# Side-chain substitutions in a minibinder against a DUF2383 domain protein

The target is a DUF2383 domain-containing protein from Flavobacteriaceae.

Target sequence: MDTNKTVINVLNDLLKLHMETEQNYLECINQIFHRGVRSFFVTQAQTKNKFVHQLALEVQKLGGDIYTADATVVNHFDFYEDLRTISFEEVLNYCLKFEEEMIATYEKAIHTEGIEETTQYLLLKQKTELESLLTEAKIKEYRTHERLVS

Starting binder sequence: MDDEEDRKEFEKELKELLEEFIEFLKKNSPEGYKEFMEYYEKNKDTMSAYRLVSAMQNFYFKYFKPTKAMFLNKRIQSMTQFLLNLLA

Computed backbone of the complex, before any changes:
């Protein structure tokens, strides 16, 4: 089995996931009026955009073709319609759960058979940044809940 | 005032980037140029600025390596970041 081909596929799967997630966060921003949730969406979209460009370069360095979305296909954010009818805590919880799953995907990707150290280091840096953003968001939610119950 | 000036600057830069991108496609990929112009003409009156920048990014990745015209690639990335800062 060509290990570069396997790694390239993993990188493109992550790239596709980030492209879709970036679009989803951005297209929902107009429906988000809570300042904290809006800020979280903007930060996530910015991060995903950065990761897409980093992953595209890495795919190219490995000799692969960069994943591209079909320009005629419009992605819909699966929980976009839910976001307008639910509370700030519910919106944030949906997003935090999704981001936890993305971090788990990175954990699997880092252990891809045949992955080079420099590629693995890139994924670890991206995973660490995602974990930091998730921790920050959880701290804000905890502090808000604590004030309400005291 | 700052928001209005930032919005005007964004619109000016987006127009300049789009013109540069179209010229780049025309010179470097006749197939990419044809496909992009068909998409753009079909959607230009209804698509958001984000969709336009994302389309430029996708067409760039489809037809070029990230290192070809690196300043153009970086400019596309910067335009997305500029838009996101306006929405913050």
């Amino acid at each position: 089995m060509d290990t570069n081909k396997t790694v390239i596929n993993v990188l493109n799967d992550l790239l596709k996931l980030h492209m879709e997630t970036e679009q989803n966060y951005l297209e929902c921003i107009n429906q988000i009026f809570h300042r904290g949730v809006r800020s979280f969406f903007v930060t996530q979209a910015q991060t995903k955009n950065k990761f897409v460009h980093q992953l595209a370069l890495e795919v190219q360095k490995l000799g692969g073709d960069i994943y591209t979305a079909d320009a005629t296909v419009v992605n819909h954010f699966d929980f976009y319609e839910d976001l307008r009818t639910i509370s700030f805590e519910e919106v944030l919880n949906y997003c935090l759960k999704f981001e936890e799953e993305m971090i788990a995907t990175y954990e699997k990707a880092i252990h891809t058979e045949g992955i080079e150290e420099t590629t693995q280091y890139l994924l670890l840096k991206q995973k660490t940044e995602l974990e930091s953003l998730l921790t920050e968001a959880k701290i804000k939610e905890y502090r808000t809940h604590e004030r309400l119950v005291s | 005032m700052d928001d209005e000036e930032d919005r005007k600057e964004f619109e000016k830069e987006l127009k300049e980037l789009l013109e540069e991108f179209i010229e780049f496609l025309k010179k470097n990929s006749p197939e990419g140029y044809k496909e992009f112009m068909e998409y753009y003409e079909k959607n230009k009156d209804t698509m958001s600025a984000y969709r336009l920048v994302s389309a430029m990014q996708n067409f760039y990745f489809k037809y070029f390596k990230p290192t070809k015209a690196m300043f153009l690639n970086k400019r596309i990335q910067s335009m997305t970041q500029f838009l996101l800062n306006l929405l913050a």

All structures and binding changes described here are computed predictions, not experimental observations.

1. R51Q/K65N alters two residues of the starting binder, which serves as the parent. R51, in helix 3, touches target V74, and K65, in a loop, touches target Q60. The predicted consequence is weaker binding. N65 keeps the Q60 contact, but Q51 has no stable partner, and binder Y50 leaves target Q23. New hydrogen bonds, from binder N58 to the target A69 backbone and from binder N73 to target H53, apparently do not compensate. The parent is retained.

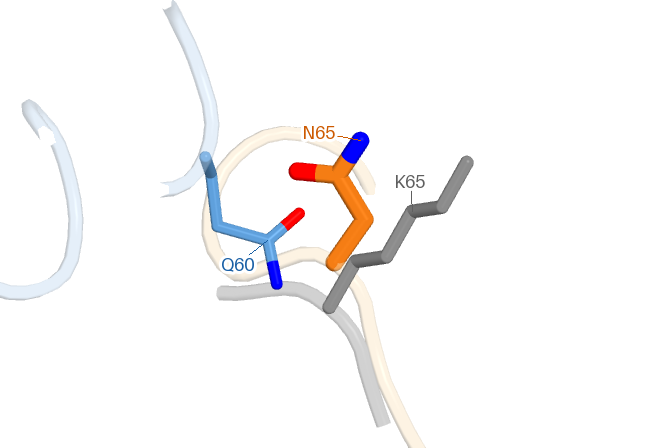
K65N beside target Q60, with the old side chain in gray, the new one in orange and the target in blue. Throughout, dashed lines are the polar contacts of just the one model drawn; some don't hold up in repeat predictions, and the text doesn't count them.

2. Y39I/Y50G replaces two binder tyrosines. Y39, in helix 2, rests on target A71, while Y50, in helix 3, hydrogen-bonds to target E22 and lies against E22, Q23 and L26. This form is predicted to perform far worse than the parent and is discarded. No reliable complex emerges. Glycine removes both ring and hydroxyl and tends to destabilize helices, making Y50G a plausible cause, though it is not tested alone.

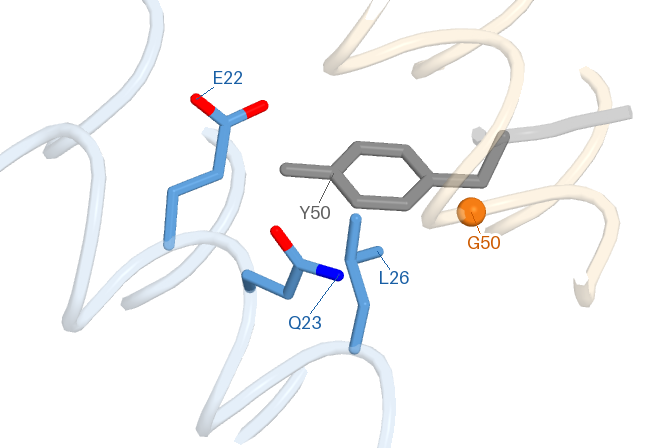
Y50G with target E22, Q23 and L26.

3. T80H/N85T changes binder helix 4, where T80 contacts target N49 and N85 hydrogen-bonds to target Q46. The complex is expected to form less readily, so the parent stays. H80 gains hydrogen bonds to target E22 and N49, but T85 only grazes Q46. Binder Y50 loses its packing against target E22 and Q23, and binder R51 leaves target V74. The histidine may make its bonds at the expense of Y50, which shares E22.

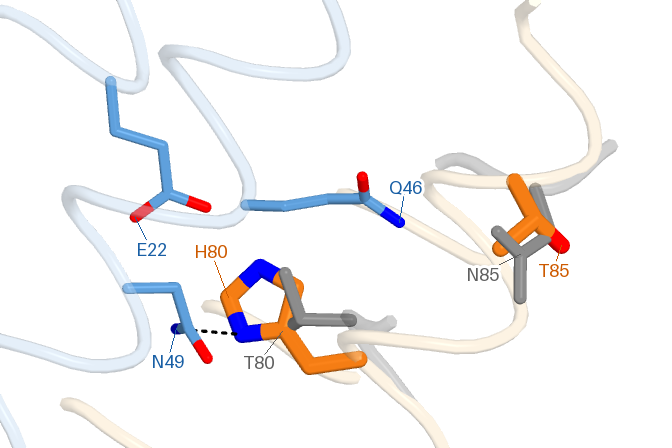
T80H and N85T with target E22, Q46 and N49.

4. F61S/N73Y exchanges residues with very different footprints. Binder F61, in helix 3, nestles among target M19, V52, A56 and I66, whereas N73, in helix 4, only brushes target H53. Predicted binding falls sharply, and the variant is dropped. It yields no dependable binding geometry. Serine would leave the hydrophobic patch uncovered, and tyrosine might crowd H53; either could account for the result.

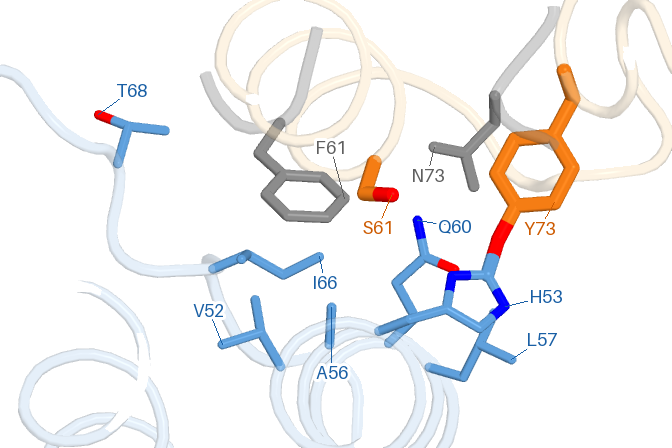
F61S and N73Y amid target V52, H53, A56, L57, Q60, I66 and T68.

5. L87F enlarges a residue near the end of binder helix 4. The leucine lies against target L26 and I29, and its backbone hydrogen-bonds to target R38. In the model, this form performs worse than the parent, which is kept. F87 retains only the I29 contact. Both side chains are hydrophobic, so the likely problem is shape: a rigid ring may fit poorly here and pull the backbone away from R38.

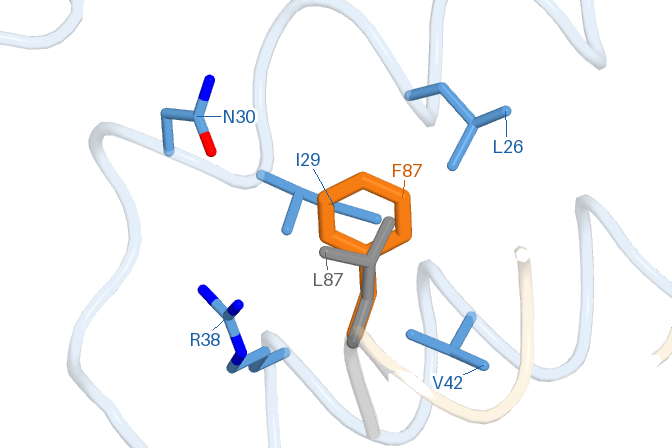
L87F with target L26, I29, N30, R38 and V42.

6. Q57W/Q81V replaces two binder glutamines. Q57, in helix 3, contacts and hydrogen-bonds to target H53. Q81, in helix 4, lies along target Q46 and hydrogen-bonds to its backbone and to target N49. The complex is predicted to form much less readily, and neither substitution is adopted. No convincing bound arrangement is found. Valine cannot make side-chain hydrogen bonds, and tryptophan is much bulkier than glutamine, so both may disrupt this polar region.

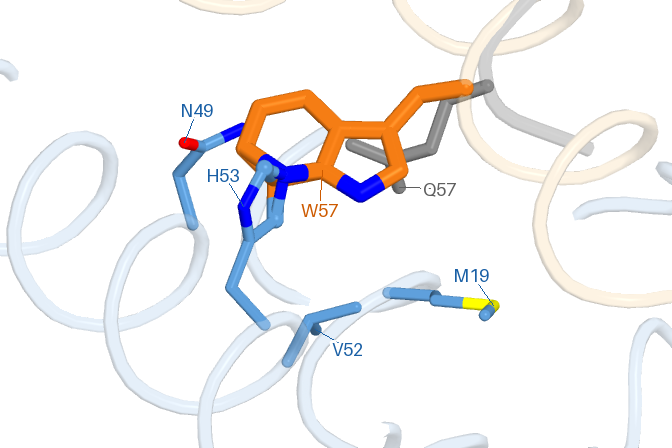
Q57W with target M19, N49, V52 and H53.

7. Y39L/F61Y substitutes the binder tyrosine on target A71 and the phenylalanine on target M19, V52, A56 and I66. Binding is computed to worsen, leaving the parent in place. L39 still touches A71, but the binder shifts. Y61 gives up M19, V52 and I66, keeps A56, and hydrogen-bonds to target H53 and, through its backbone, target Q60. Binder N58 takes up target M19, Y67 and T68, while binder R51, F59 and K65 lose contacts. The added hydroxyl may draw the ring off its nonpolar seat.

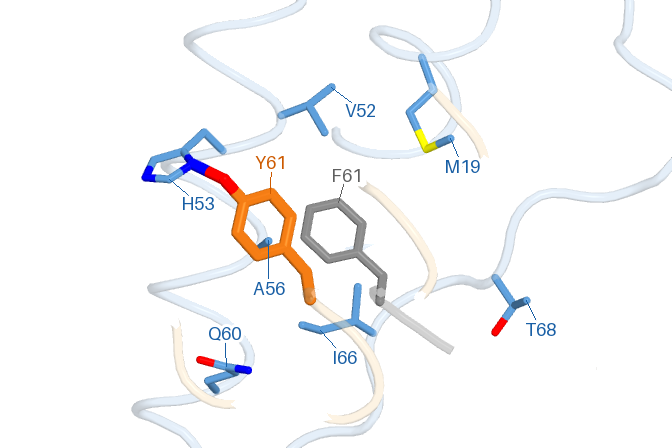
F61Y with target M19, V52, H53, A56, Q60, I66 and T68.

8. N73A shortens a residue in binder helix 4 that makes only slight contact with target H53. This form is predicted to outperform the parent and becomes the new parent. A73 likewise just grazes H53. The backbone of binder Q81 gains a hydrogen bond to target Q46, while binder Y50 and R51 lose target Q23 and V74, respectively. These changes do not clearly explain the gain. Alanine favors helices more than asparagine does and may steady helix 4.

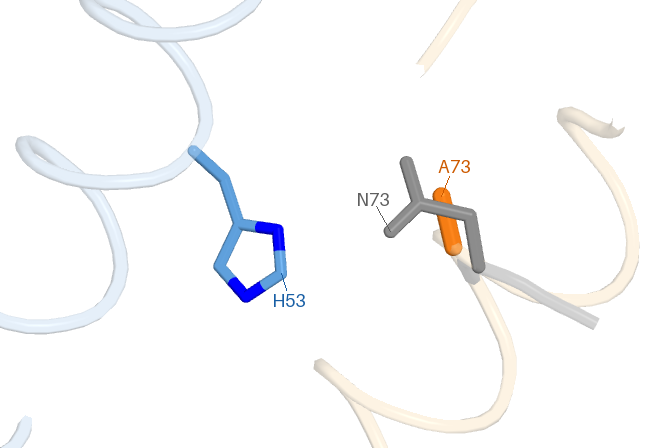
N73A beside target H53.

9. N58L/F59Y alters neighbors in binder helix 3. In the N73A parent, N58 hydrogen-bonds to the backbone of target A69, and F59 lightly touches target A71. Complex formation is expected to be far less favorable, so the parent stands. The model cannot place this variant with confidence. Leucine cannot replace the amide's hydrogen bond to the target loop, but the tyrosine's effect cannot be separated from that loss.

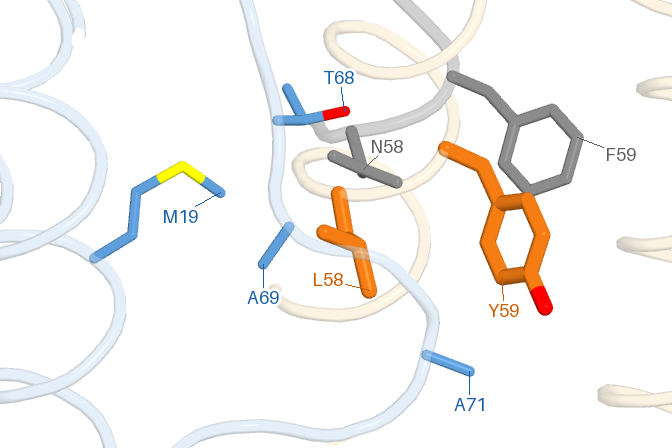
N58L and F59Y with target M19, T68, A69 and A71.

10. Y39N replaces the binder ring that rests on target A71 with a small amide. Predicted binding holds about level, and the parent is unchanged. N39 makes no lasting target contact, and binder L87 loses target I29. The A71 contact therefore seems dispensable, which points toward Y50G as the more damaging substitution in variant 2.

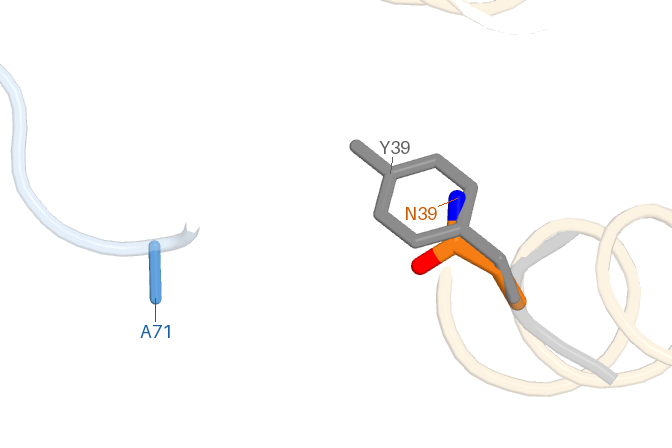
Y39N beside target A71.

11. Q81L puts a nonpolar side chain of similar size in place of binder Q81. The glutamine lies against target Q46 and hydrogen-bonds to both Q46 and target N49. This form performs far worse than the parent in the prediction and is set aside. L81 still touches Q46, but all the hydrogen bonds at this position disappear. Because the substitution stands alone, it offers good evidence that packing cannot replace these polar interactions, consistent with Q81V in variant 6.

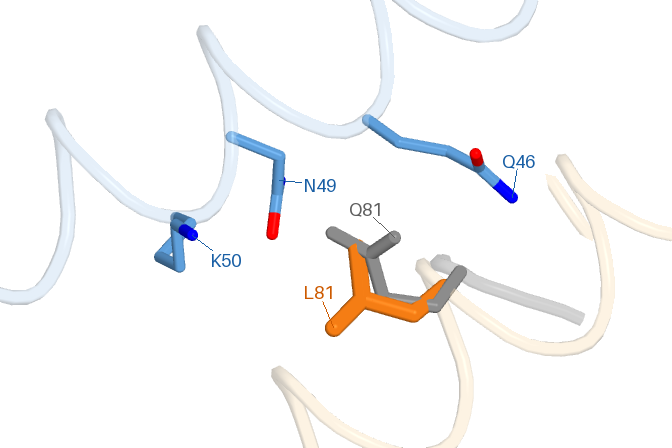
Q81L with target Q46, N49 and K50.

12. F61Y/T67Q pairs the phenylalanine-to-tyrosine exchange with a change in binder helix 4. In this parent, F61 contacts target M19, V52, H53, A56 and I66, and T67 engages target Q60 through packing and hydrogen bonds from both side chain and backbone. The complex is predicted to form far less readily, and the parent is retained. Y61 hydrogen-bonds to H53 but again abandons M19 and V52, and Q67 has no stable partner. Binder Y50 regains target Q23, while Q81's backbone loses its bond to target Q46. Tyrosine again seems ill suited to the patch, though T67Q may share responsibility.

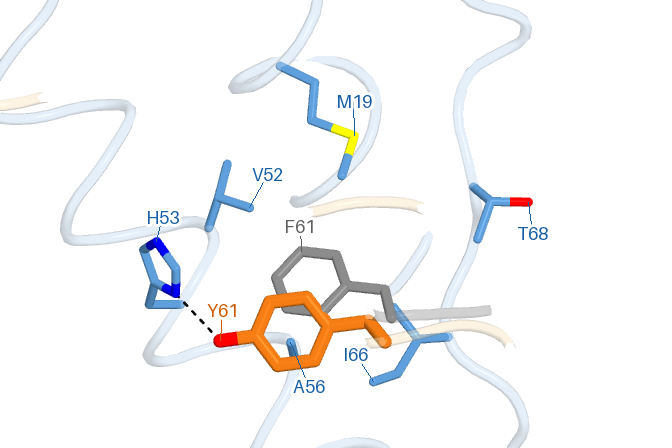
F61Y with target M19, V52, H53, A56, I66 and T68.

13. K62H/N85Y introduces two rings. Binder K62, in helix 3, lies against target T68, and N85 now only skims target V42 and Q46. Computed binding worsens greatly, so the variant is not kept. H62 makes only faint contact with T68, Y85 engages the target no more than asparagine does, and binder L87 loses target I29. Neither ring appears to add useful packing, but these modest changes do not explain the size of the decline.

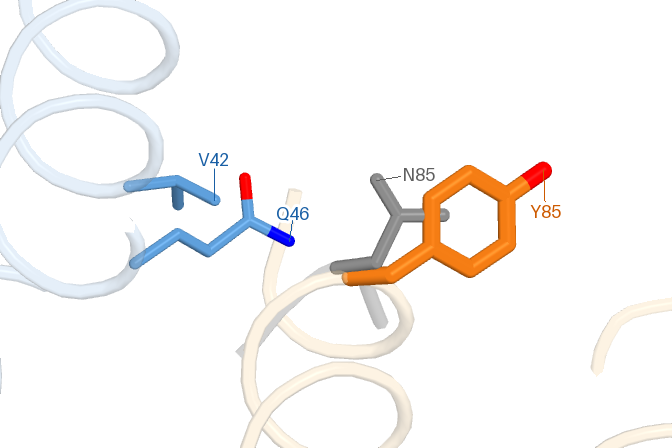
N85Y with target V42 and Q46.

14. F64M/N85S changes two marginal binder residues: F64, in a loop, grazes target Q60, and N85 grazes target V42 and Q46. This form is expected to perform better than the parent and replaces it. M64 has no persistent target contact, and S85 only brushes Q46, so new contacts do not account for the gain. Serine may fit more easily at position 85 than branched threonine or bulky tyrosine, but each is tested alongside another substitution.

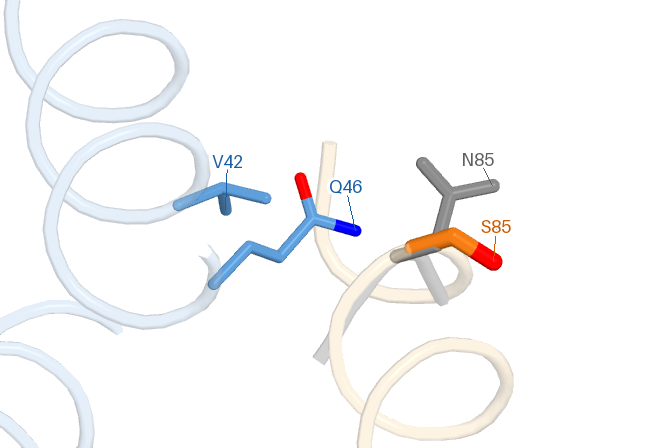
N85S with target V42 and Q46.

15. P66R replaces a proline at the start of binder helix 4 that contacts target A56, L57 and I66. The complex is predicted to form about as readily as before, and the parent remains. R66 only skims target Q60, and binder K65's contact and T67's hydrogen bonds with Q60 are lost. Binder N58 gains a hydrogen bond to the target A69 backbone. That bond may offset some losses, or this edge of the interface may simply tolerate rearrangement.

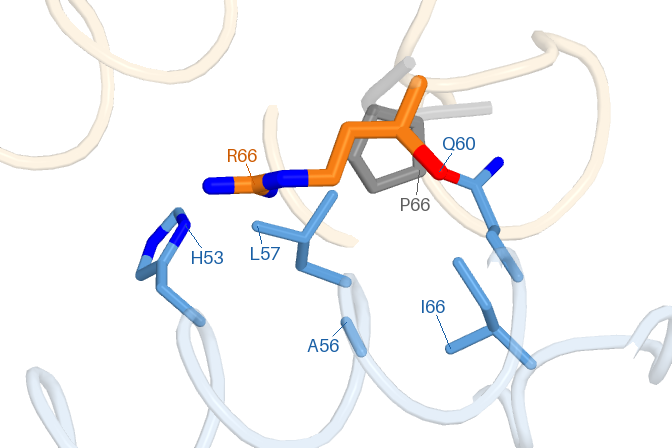
P66R with target H53, A56, L57, Q60 and I66.

16. Y60V/L84I changes binder Y60, a helix 3 residue without stable target contacts, and L84, a helix 4 residue against target L26, A45 and Q46. Predicted binding improves, and both substitutions are carried forward. I84 keeps those partners and adds target V42, while V60 remains out of contact. Binder P66 trades target A56 for Q60, against which binder K65 and T67 no longer pack. Isoleucine's branching may suit this largely hydrophobic surface, although V60 could contribute through the binder's own fold.

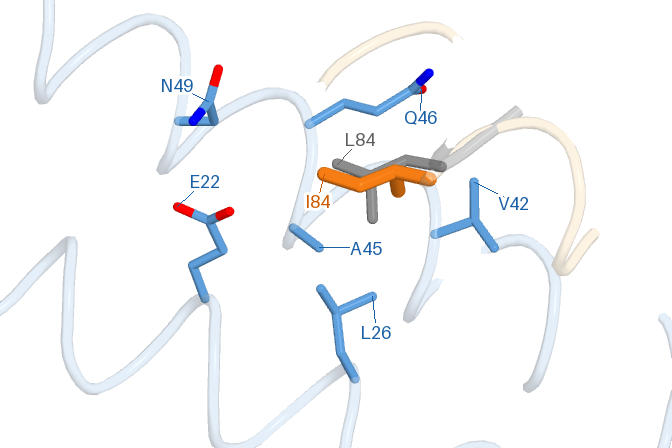
L84I with target E22, L26, V42, A45, Q46 and N49.

The best design overall is variant 16, carrying Y60V/F64M/N73A/L84I/N85S. It has a confidently modelled interface and is predicted to bind far better than the starting design.

Final binder sequence: MDDEEDRKEFEKELKELLEEFIEFLKKNSPEGYKEFMEYYEKNKDTMSAYRLVSAMQNFVFKYMKPTKAMFLAKRIQSMTQFLISLLA

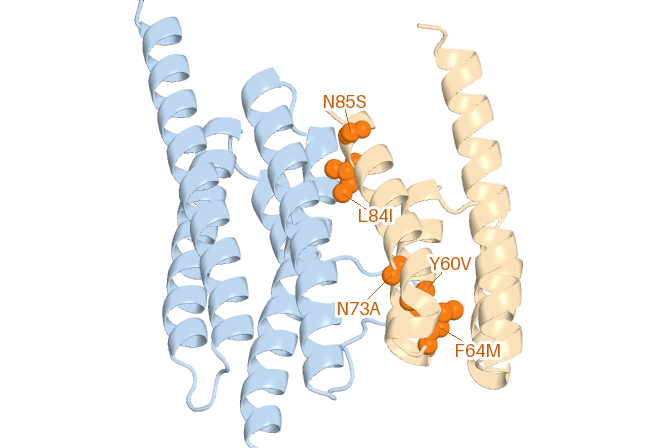
The final complex, with the target in pale blue, the binder in pale orange and side chains that differ from the start as orange spheres.

Against this target, the predictions favor a polar center flanked by well-fitted hydrophobic contacts, supplied mainly by binder helices 3 and 4. At the center, binder Q81 hydrogen-bonds to target Q46 and N49, and its amide is the most clearly supported requirement. Binder Q57 bonds to target N49 and H53, with binder T80 and Q77 packing alongside.

On one flank, the predictions favor phenylalanine at binder position 61, covering target M19, V52, A56 and I66. On the other, they favor aliphatic side chains: binder I84 on target L26, V42, A45 and Q46, and binder L87 on target I29, with its backbone bonded to target R38. Binder Y50 suits the adjoining mixed surface, offering a hydroxyl to target E22 and a ring to target Q23 and L26. Small residues are favored at binder position 73 and, less certainly, 85, while positions 39 and 66 tolerate the single substitutions tried.

The clearest changes to avoid are leucine at binder position 81 and phenylalanine at 87. Evidence from paired substitutions also argues against serine or tyrosine at 61, glycine at 50, and loss of the amides at 57 and 58. Extra hydrogen bonds do not appear to improve predicted binding when they come at the cost of established packing.